Student: The target is a rhodanese-like domain-containing protein from a Chloroflexota bacterium: MIQEVDLQRAKELIGEGIPIVDVREQRDYDSAHVPGAVHIPLNDILMDTSILPEGDILFVCNVGVTSRVASEMALAAGRANVYNMSDGTKGWVAEGNPVDSA

The starting nanobody is: QVQLVESGGGLVQAGDSLRLSCAASGRTDSKYVDGWFRQALGKEREFVAVIFSSDGSTYYTDSVKGRFTISRDNAKNTVYLQMNSLKPEDTAVYYCARIVFVPIPGSSRRRQIHYWGQGTQVTVSS

This is the structural model for those sequences.
Amino acid sequence: MIQEVDLQRAKELIGEGIPIVDVREQRDYDSAHVPGAVHIPLNDILMDTSILPEGDILFVCNVGVTSRVASEMALAAGRANVYNMSDGTKGWVAEGNPVDSA
Amino acid sequence: QVQLVESGGGLVQAGDSLRLSCAASGRTDSKYVDGWFRQALGKEREFVAVIFSSDGSTYYTDSVKGRFTISRDNAKNTVYLQMNSLKPEDTAVYYCARIVFVPIPGSSRRRQIHYWGQGTQVTVSS
Repeated sequence: MIQEVDLQRAKELIGEGIPIVDVREQRDYDSAHVPGAVHIPLNDILMDTSILPEGDILFVCNVGVTSRVASEMALAAGRANVYNMSDGTKGWVAEGNPVDSA
Repeated sequence: QVQLVESGGGLVQAGDSLRLSCAASGRTDSKYVDGWFRQALGKEREFVAVIFSSDGSTYYTDSVKGRFTISRDNAKNTVYLQMNSLKPEDTAVYYCARIVFVPIPGSSRRRQIHYWGQGTQVTVSS
């Protein structure tokens, strides 16, 4: 089952050290992303889920839709727990949270 | 083993509709995802739409959202892509794919196997 998480819960998970995977295109990731997020575009995950980090994963996109696809792929590949940040990077930024850029 | 055959491509004008079909043959006993991918001249193959066998969930790349619809007829083992309001930017070879997740002995993880069709050309003139 995918766990949809809001920004408050996402921050708790991040504080606990969950790997964050940003599934957007390179341009979006370079512009602004959640600090600590690694970039693995959805298209790459569709081709090979073994490139995902070990353990539970917090997936992020702009608004929680394409990261839901990544979450579904991870479940299909045998992950027990996956988290989808339902507000996405746009919600993260709108709340005034810090971002990194490339 | 799975064989996929696409049909329904062609030359159309901007604003037209097309329906692509992907007939699957062969047996898939494991979890799988069916999808449409496309490759425009000089570009990498990109995801267009996917549909999950587990719950029928569908997802679309941003550029086609609201215009394209993926669906599946389980009785016919066939996946469709309804493409409305076509744009010149949609010009590409469209590939049907089935991504199968097979168990890895001794692991909770599954190995990914991809089956691809031969592709069908869609050309949208302005």

Tutor: All structures here are computed, and all outcomes are predictions about their interfaces, with nothing measured.

Student: Round one is His114→Asn, numbering sequentially along each chain. In CDR3, this histidine packs on the target's Met47 and hydrogen-bonds to the backbone of Leu46. What happens?

Tutor: The design ranks higher and becomes the reference. Asn114 bonds to the target's Met47 backbone instead. Binder Gln112 also bonds to that backbone, though it stops packing on target Thr49, and binder Arg45 settles against Met47. The smaller amide may suit this stretch of backbone better.

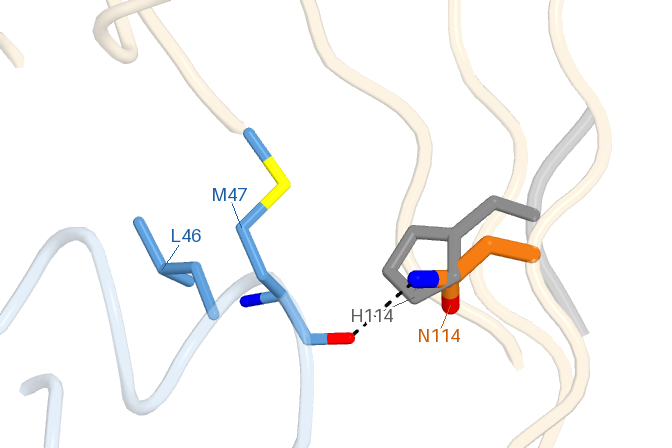
His114→Asn beside target Leu46 and Met47, with the old side chain gray, the new one orange and target residues blue. Dashes in these pictures mark polar contacts in a single prediction; the discussion ignores those that don't recur across predictions.

Student: Round two is Tyr59→Phe in CDR2, where the tyrosine rests on target Val69.

Tutor: Its rank is about the same, so the reference stays. Phenylalanine still rests on Val69, which suggests the hydroxyl adds little in this design.

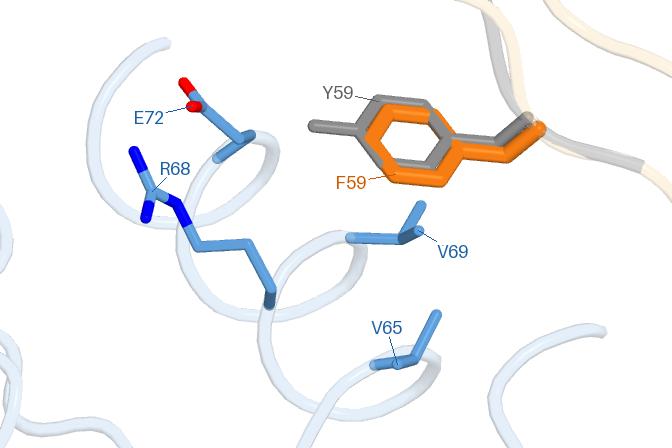
Tyr59→Phe with target Val65, Arg68, Val69 and Glu72.

Student: Round three combines Tyr59→Asp, Phe101→Leu and Arg109→Leu. Tyr59 touches target Val69. In CDR3, Phe101 covers target Thr49, Met73, Ala76 and Ala77, while Arg109 forms a salt bridge with target Glu54 and lies against Gly78 and the like-charged Arg79.

Tutor: This ranks far lower and is dropped. Leu101 misses Thr49, Leu109 cannot form the salt bridge, and Asp59 puts a charge against nonpolar Val69. Each could hurt, but their shares are unclear.

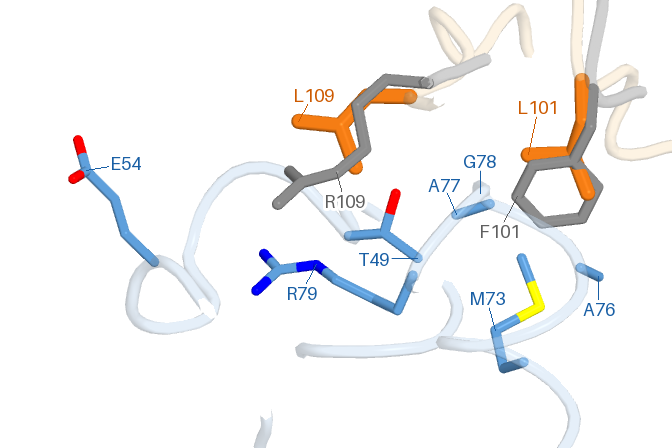
Arg109→Leu and Phe101→Leu with target Thr49, Glu54, Met73 and Ala76 through Arg79.

Student: Round four is Phe101→Ile alone, replacing the ring that spans target Thr49, Met73, Ala76 and Ala77.

Tutor: It ranks far lower, and phenylalanine stays. Isoleucine reaches only Ala76, and binder Ile99 loses target Met73 too. Being hydrophobic is evidently not enough: a short, branched side chain seems unable to cover what the broad ring does.

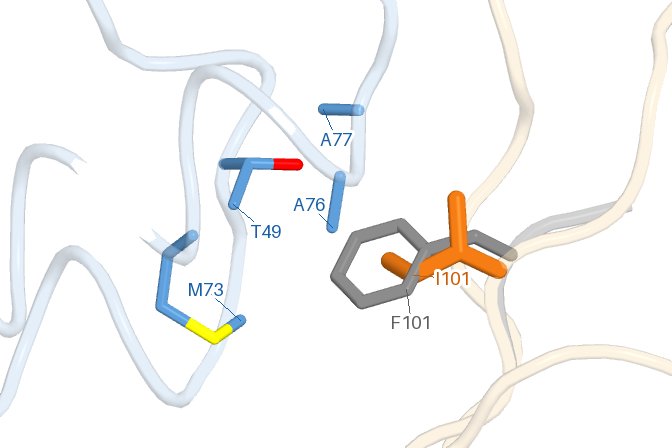
Phe101→Ile with target Thr49, Met73, Ala76 and Ala77.

Student: Round five makes Ile99→Leu, Phe101→Val and Asn114→Asp, all in CDR3. Ile99 shares target Met73 with Phe101, and Asn114 bonds to the target's Met47 backbone.

Tutor: The variant ranks far lower and is discarded. The prediction cannot place it reliably on the target, so there are no new contacts to interpret. Losing the ring is a plausible cause given round four, though the other edits may contribute.

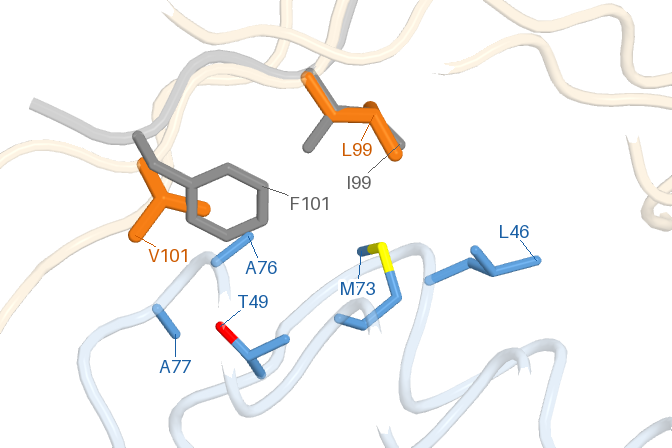
Phe101→Val and Ile99→Leu, laid onto the earlier design's pose, with target Leu46, Thr49, Met73, Ala76 and Ala77.

Student: Round six is Val33→Ser in CDR1. The valine only grazes target Met73.

Tutor: That ranks lower, so valine remains. Serine makes no lasting target contact, while binder Asn114 adds a bond to the target's Leu46 backbone. These changes hardly explain the drop; perhaps valine supports neighboring binder side chains.

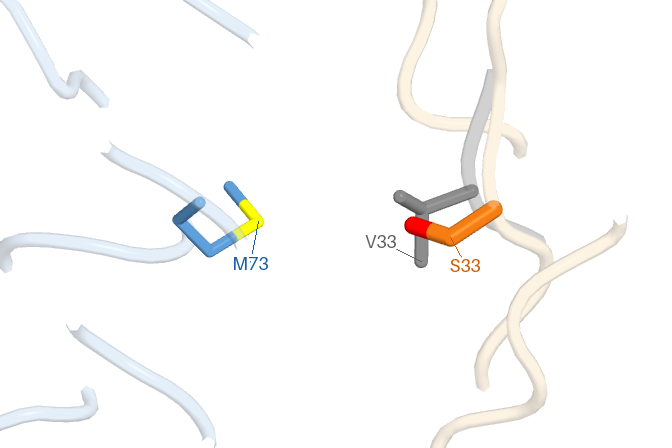
Val33→Ser near target Met73.

Student: Round seven reverses a charge with Arg109→Glu. The arginine pairs with target Glu54 and lies along Gly78 and Arg79.

Tutor: The ranking is essentially unchanged, and the reference holds. Glu109 forms a salt bridge with Arg79 instead. The target offers both charges here, so one pairing probably substitutes for the other.

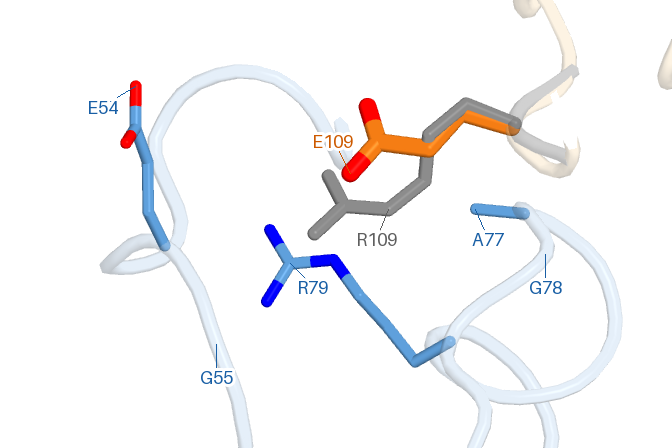
Arg109→Glu with target Glu54, Gly55, Ala77, Gly78 and Arg79.

Student: Round eight is Ser108→Thr, at a CDR3 position that just brushes target Gly78.

Tutor: It ranks level with the reference and is not adopted. Threonine brushes Gly78 just as lightly, so its extra methyl apparently finds little to pack against.

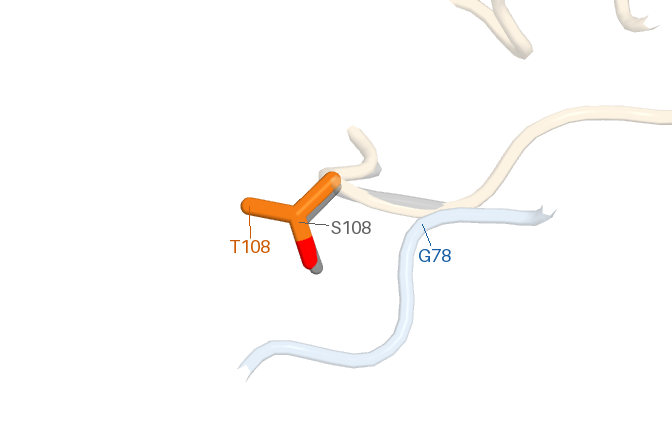
Ser108→Thr near target Gly78.

Student: Round nine is Phe101→Tyr, adding a hydroxyl to the ring over target Thr49, Met73, Ala76 and Ala77.

Tutor: Tyrosine ranks lower and is set aside. It keeps Met73 and both alanines but loses Thr49. The hydroxyl may fit poorly on this largely nonpolar patch, although the ring preserves more packing than isoleucine does.

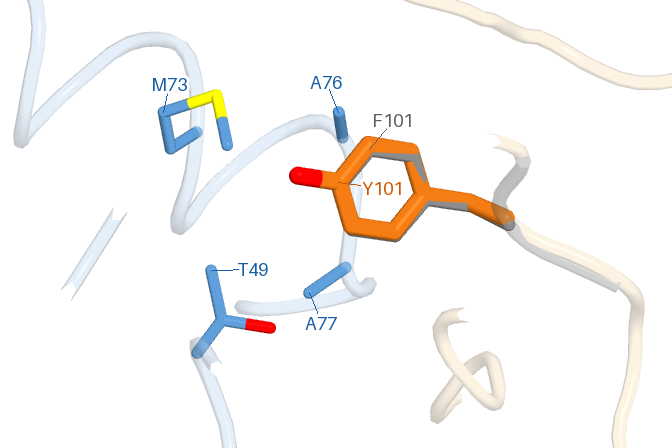
Phe101→Tyr with target Thr49, Met73, Ala76 and Ala77.

Student: Round ten brings Lys31→Val, Asp55→Ser and Ile99→Leu. Lys31 in CDR1 has no stable target contact, Asp55 in CDR2 sits near the like-charged target Glu72, and Ile99 packs on target Met73.

Tutor: Together they rank higher, giving a new reference. Val31 packs on target Ala76, Leu99 keeps Met73, and binder Ser55 and Ser57 both hydrogen-bond to Glu72. Binder Arg110 gains a bond to the Ala76 backbone, while binder Arg45 loses its hold on target Asn43 and Met47. Replacing repulsion with hydrogen bonds probably helps, as may the added packing, but no edit can take the credit alone.

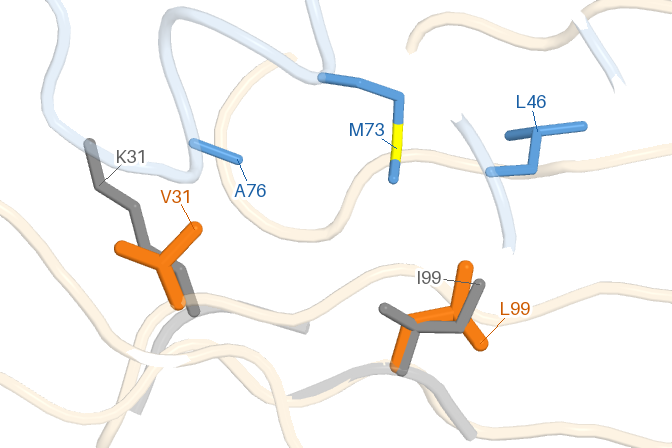
Ile99→Leu and Lys31→Val with target Leu46, Met73 and Ala76.

Student: Round eleven is Phe52→Leu, Ser108→Thr and Asn114→His. Phe52 in CDR2 lies across target Val69, Glu72 and Met73, Ser108 skims Gly78, and Asn114 bonds to the Met47 backbone.

Tutor: The set ranks far lower and is rejected. Leu52 retains only Glu72, binder Tyr59 loses its contact with that glutamate, and binder Leu99 leaves Met73. Thr108 still skims Gly78, and His114 both bonds to and packs on Met47. I suspect the missing ring, though histidine also trails asparagine in round one.

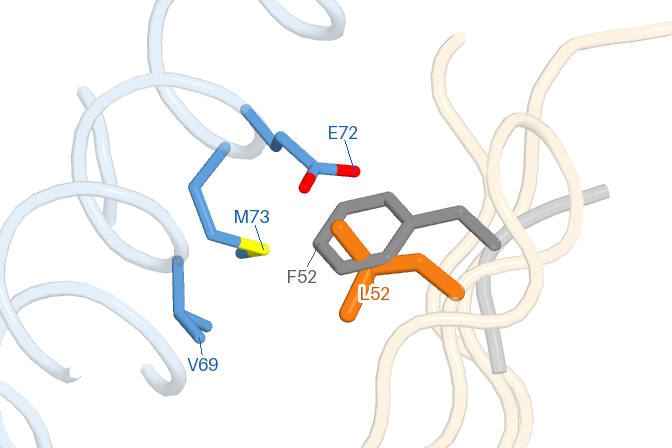
Phe52→Leu with target Val69, Glu72 and Met73.

Student: Round twelve tries Phe101→Gln, Arg109→Trp and Asn114→Val. On the target, the old residues hold the patch around Met73, the Glu54 salt bridge and the Met47 backbone, respectively.

Tutor: Here the design ranks far lower, leaving the reference in place. Gln101 touches only target Ala76, Trp109 packs on Glu54 and Arg79 without a charge to pair, and Val114 has no side-chain group to bond with Met47. Binder Val31, Ser57 and Leu99 lose contacts too, so the damage appears widespread.

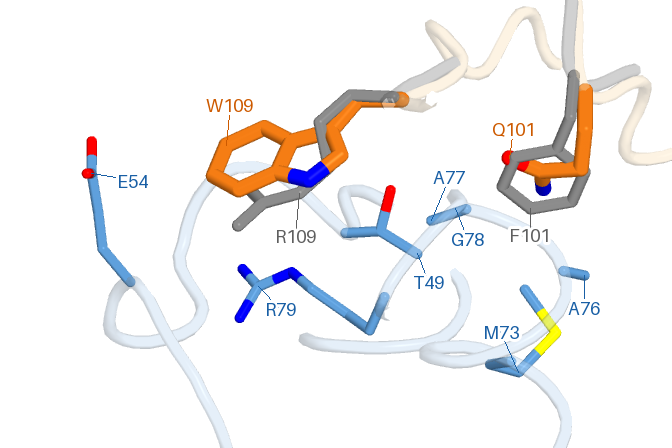
Arg109→Trp and Phe101→Gln with target Thr49, Glu54, Met73 and Ala76 through Arg79.

Student: Round thirteen is Val31→Phe, Ser55→Arg and Gln112→Glu. Val31 touches target Ala76, and Ser55 bonds to Glu72. Gln112 in CDR3 bonds to target Thr49 and the backbone of Leu46, Met47 and Thr49.

Tutor: It ranks lower and goes no further. Phe31 keeps Ala76, but Arg55 finds no steady partner despite its opposite charge to Glu72. Glu112 keeps only the Thr49 bonds and sits near the negative target Asp48. Unlike glutamine, its side chain cannot donate hydrogen bonds to backbone carbonyls, which may explain part of the decline.

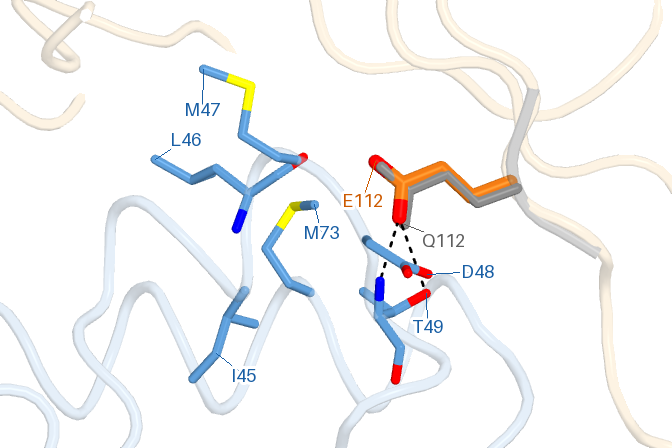
Gln112→Glu with target Ile45 through Thr49 and Met73.

Student: Round fourteen combines Ser57→Thr, Tyr59→Arg and Leu99→Tyr. Ser57 in CDR2 bonds to target Glu72, Tyr59 now bonds to it too while packing on Arg68, Val69 and Glu72, and Leu99 touches Met73.

Tutor: Far lower is where this ranks, so the reference stands. Thr57 keeps its bond and Tyr99 adds target Leu46, but Arg59 retains only Val69, and binder Phe47 loses target Leu42. The lost ring at 59 or crowding at 99 could be responsible.

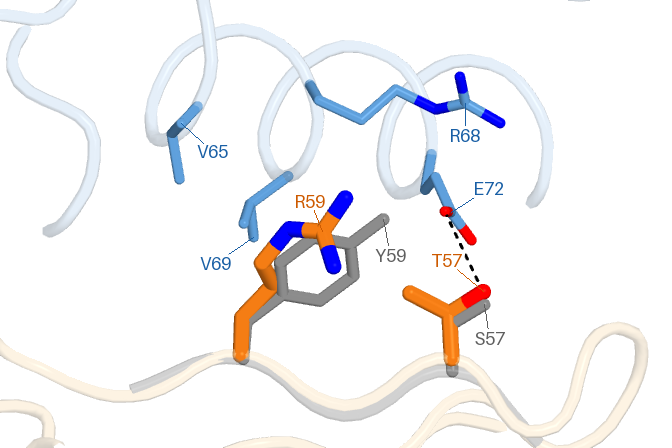
Tyr59→Arg and Ser57→Thr with target Val65, Arg68, Val69 and Glu72.

Student: Round fifteen is Phe52→Tyr, Ser108→Asn and Arg109→Gln. Phe52 covers target Val69, Glu72 and Met73, Ser108 is at the edge of Gly78, and Arg109 pairs with Glu54.

Tutor: The combination ranks lower and is not kept. Tyr52 trades packing on Val69 for a bond to its backbone, Asn108 stays peripheral, and Gln109 bonds to target Arg79 and the Gly78 backbone. These gains apparently fail to offset losing the salt bridge, the bonds from binder Ser55 and Ser57 to Glu72, and binder Leu99's contact with Met73.

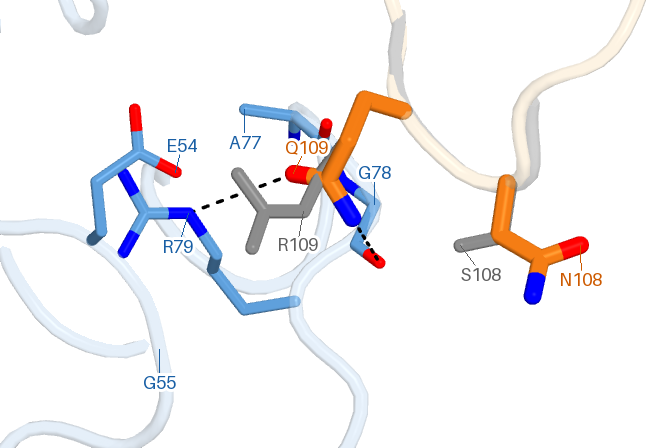
Arg109→Gln and Ser108→Asn with target Glu54, Gly55, Ala77, Gly78 and Arg79.

Student: Round sixteen makes Asp29→Pro, Phe52→Leu and Leu99→Ile. Asp29 in CDR1 has no consistent target contact, Phe52 spans target Val69, Glu72 and Met73, and Leu99 rests on Met73.

Tutor: This ranks lower, and the reference is retained. Pro29 remains unengaged, and Ile99 touches target Leu46 as well as Met73. Leu52 again holds only Glu72, while binder Ser55, Ser57 and Tyr59 lose their bonds to it. The phenylalanine may help position those neighbors, though no round changes it alone.

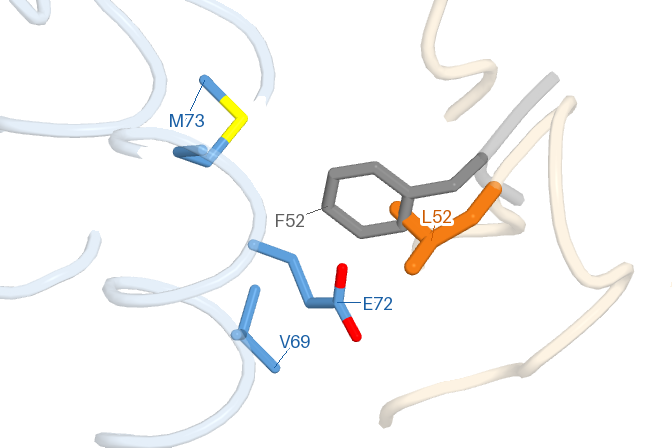
Phe52→Leu with target Val69, Glu72 and Met73.

Student: Which design is best overall?

Tutor: The round ten reference, carrying Lys31→Val, Asp55→Ser, Ile99→Leu and His114→Asn. It ranks far higher than the start, with a confidently predicted interface: QVQLVESGGGLVQAGDSLRLSCAASGRTDSVYVDGWFRQALGKEREFVAVIFSSSGSTYYTDSVKGRFTISRDNAKNTVYLQMNSLKPEDTAVYYCARLVFVPIPGSSRRRQINYWGQGTQVTVSS

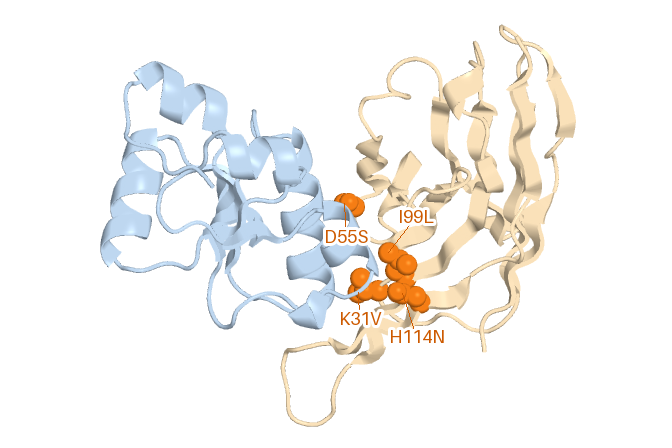
The final complex, with the target pale blue, the binder pale orange and side chains that differ from the start as orange spheres.

Student: What does this target want from a binder?

Tutor: The predictions favor nonpolar cover on the target helix running through Val69, Met73, Ala76 and Ala77. Phenylalanine at binder position 101 has the clearest support, with Phe52 and a ring at 59 suggested more tentatively. Val31 and Leu99 add packing, and Val33 is worth keeping.

They also favor neutral hydrogen-bond donors: binder Ser55 and Ser57 at target Glu72, and binder Gln112 and Asn114 along the target backbone around Met47. Binder Arg110 holds the backbone of target Ala76 and Ala77. Framework Phe37, Phe47 and Trp116 cover target Leu42, Leu46 and Met47, though no edit tests them. Binder position 109 accepts either arginine or glutamate, and 108 takes serine or threonine.

The predictions argue against shrinking those aromatic side chains, adding a hydroxyl at 101 and, less firmly, placing acidic side chains beside target Glu72 or Asp48.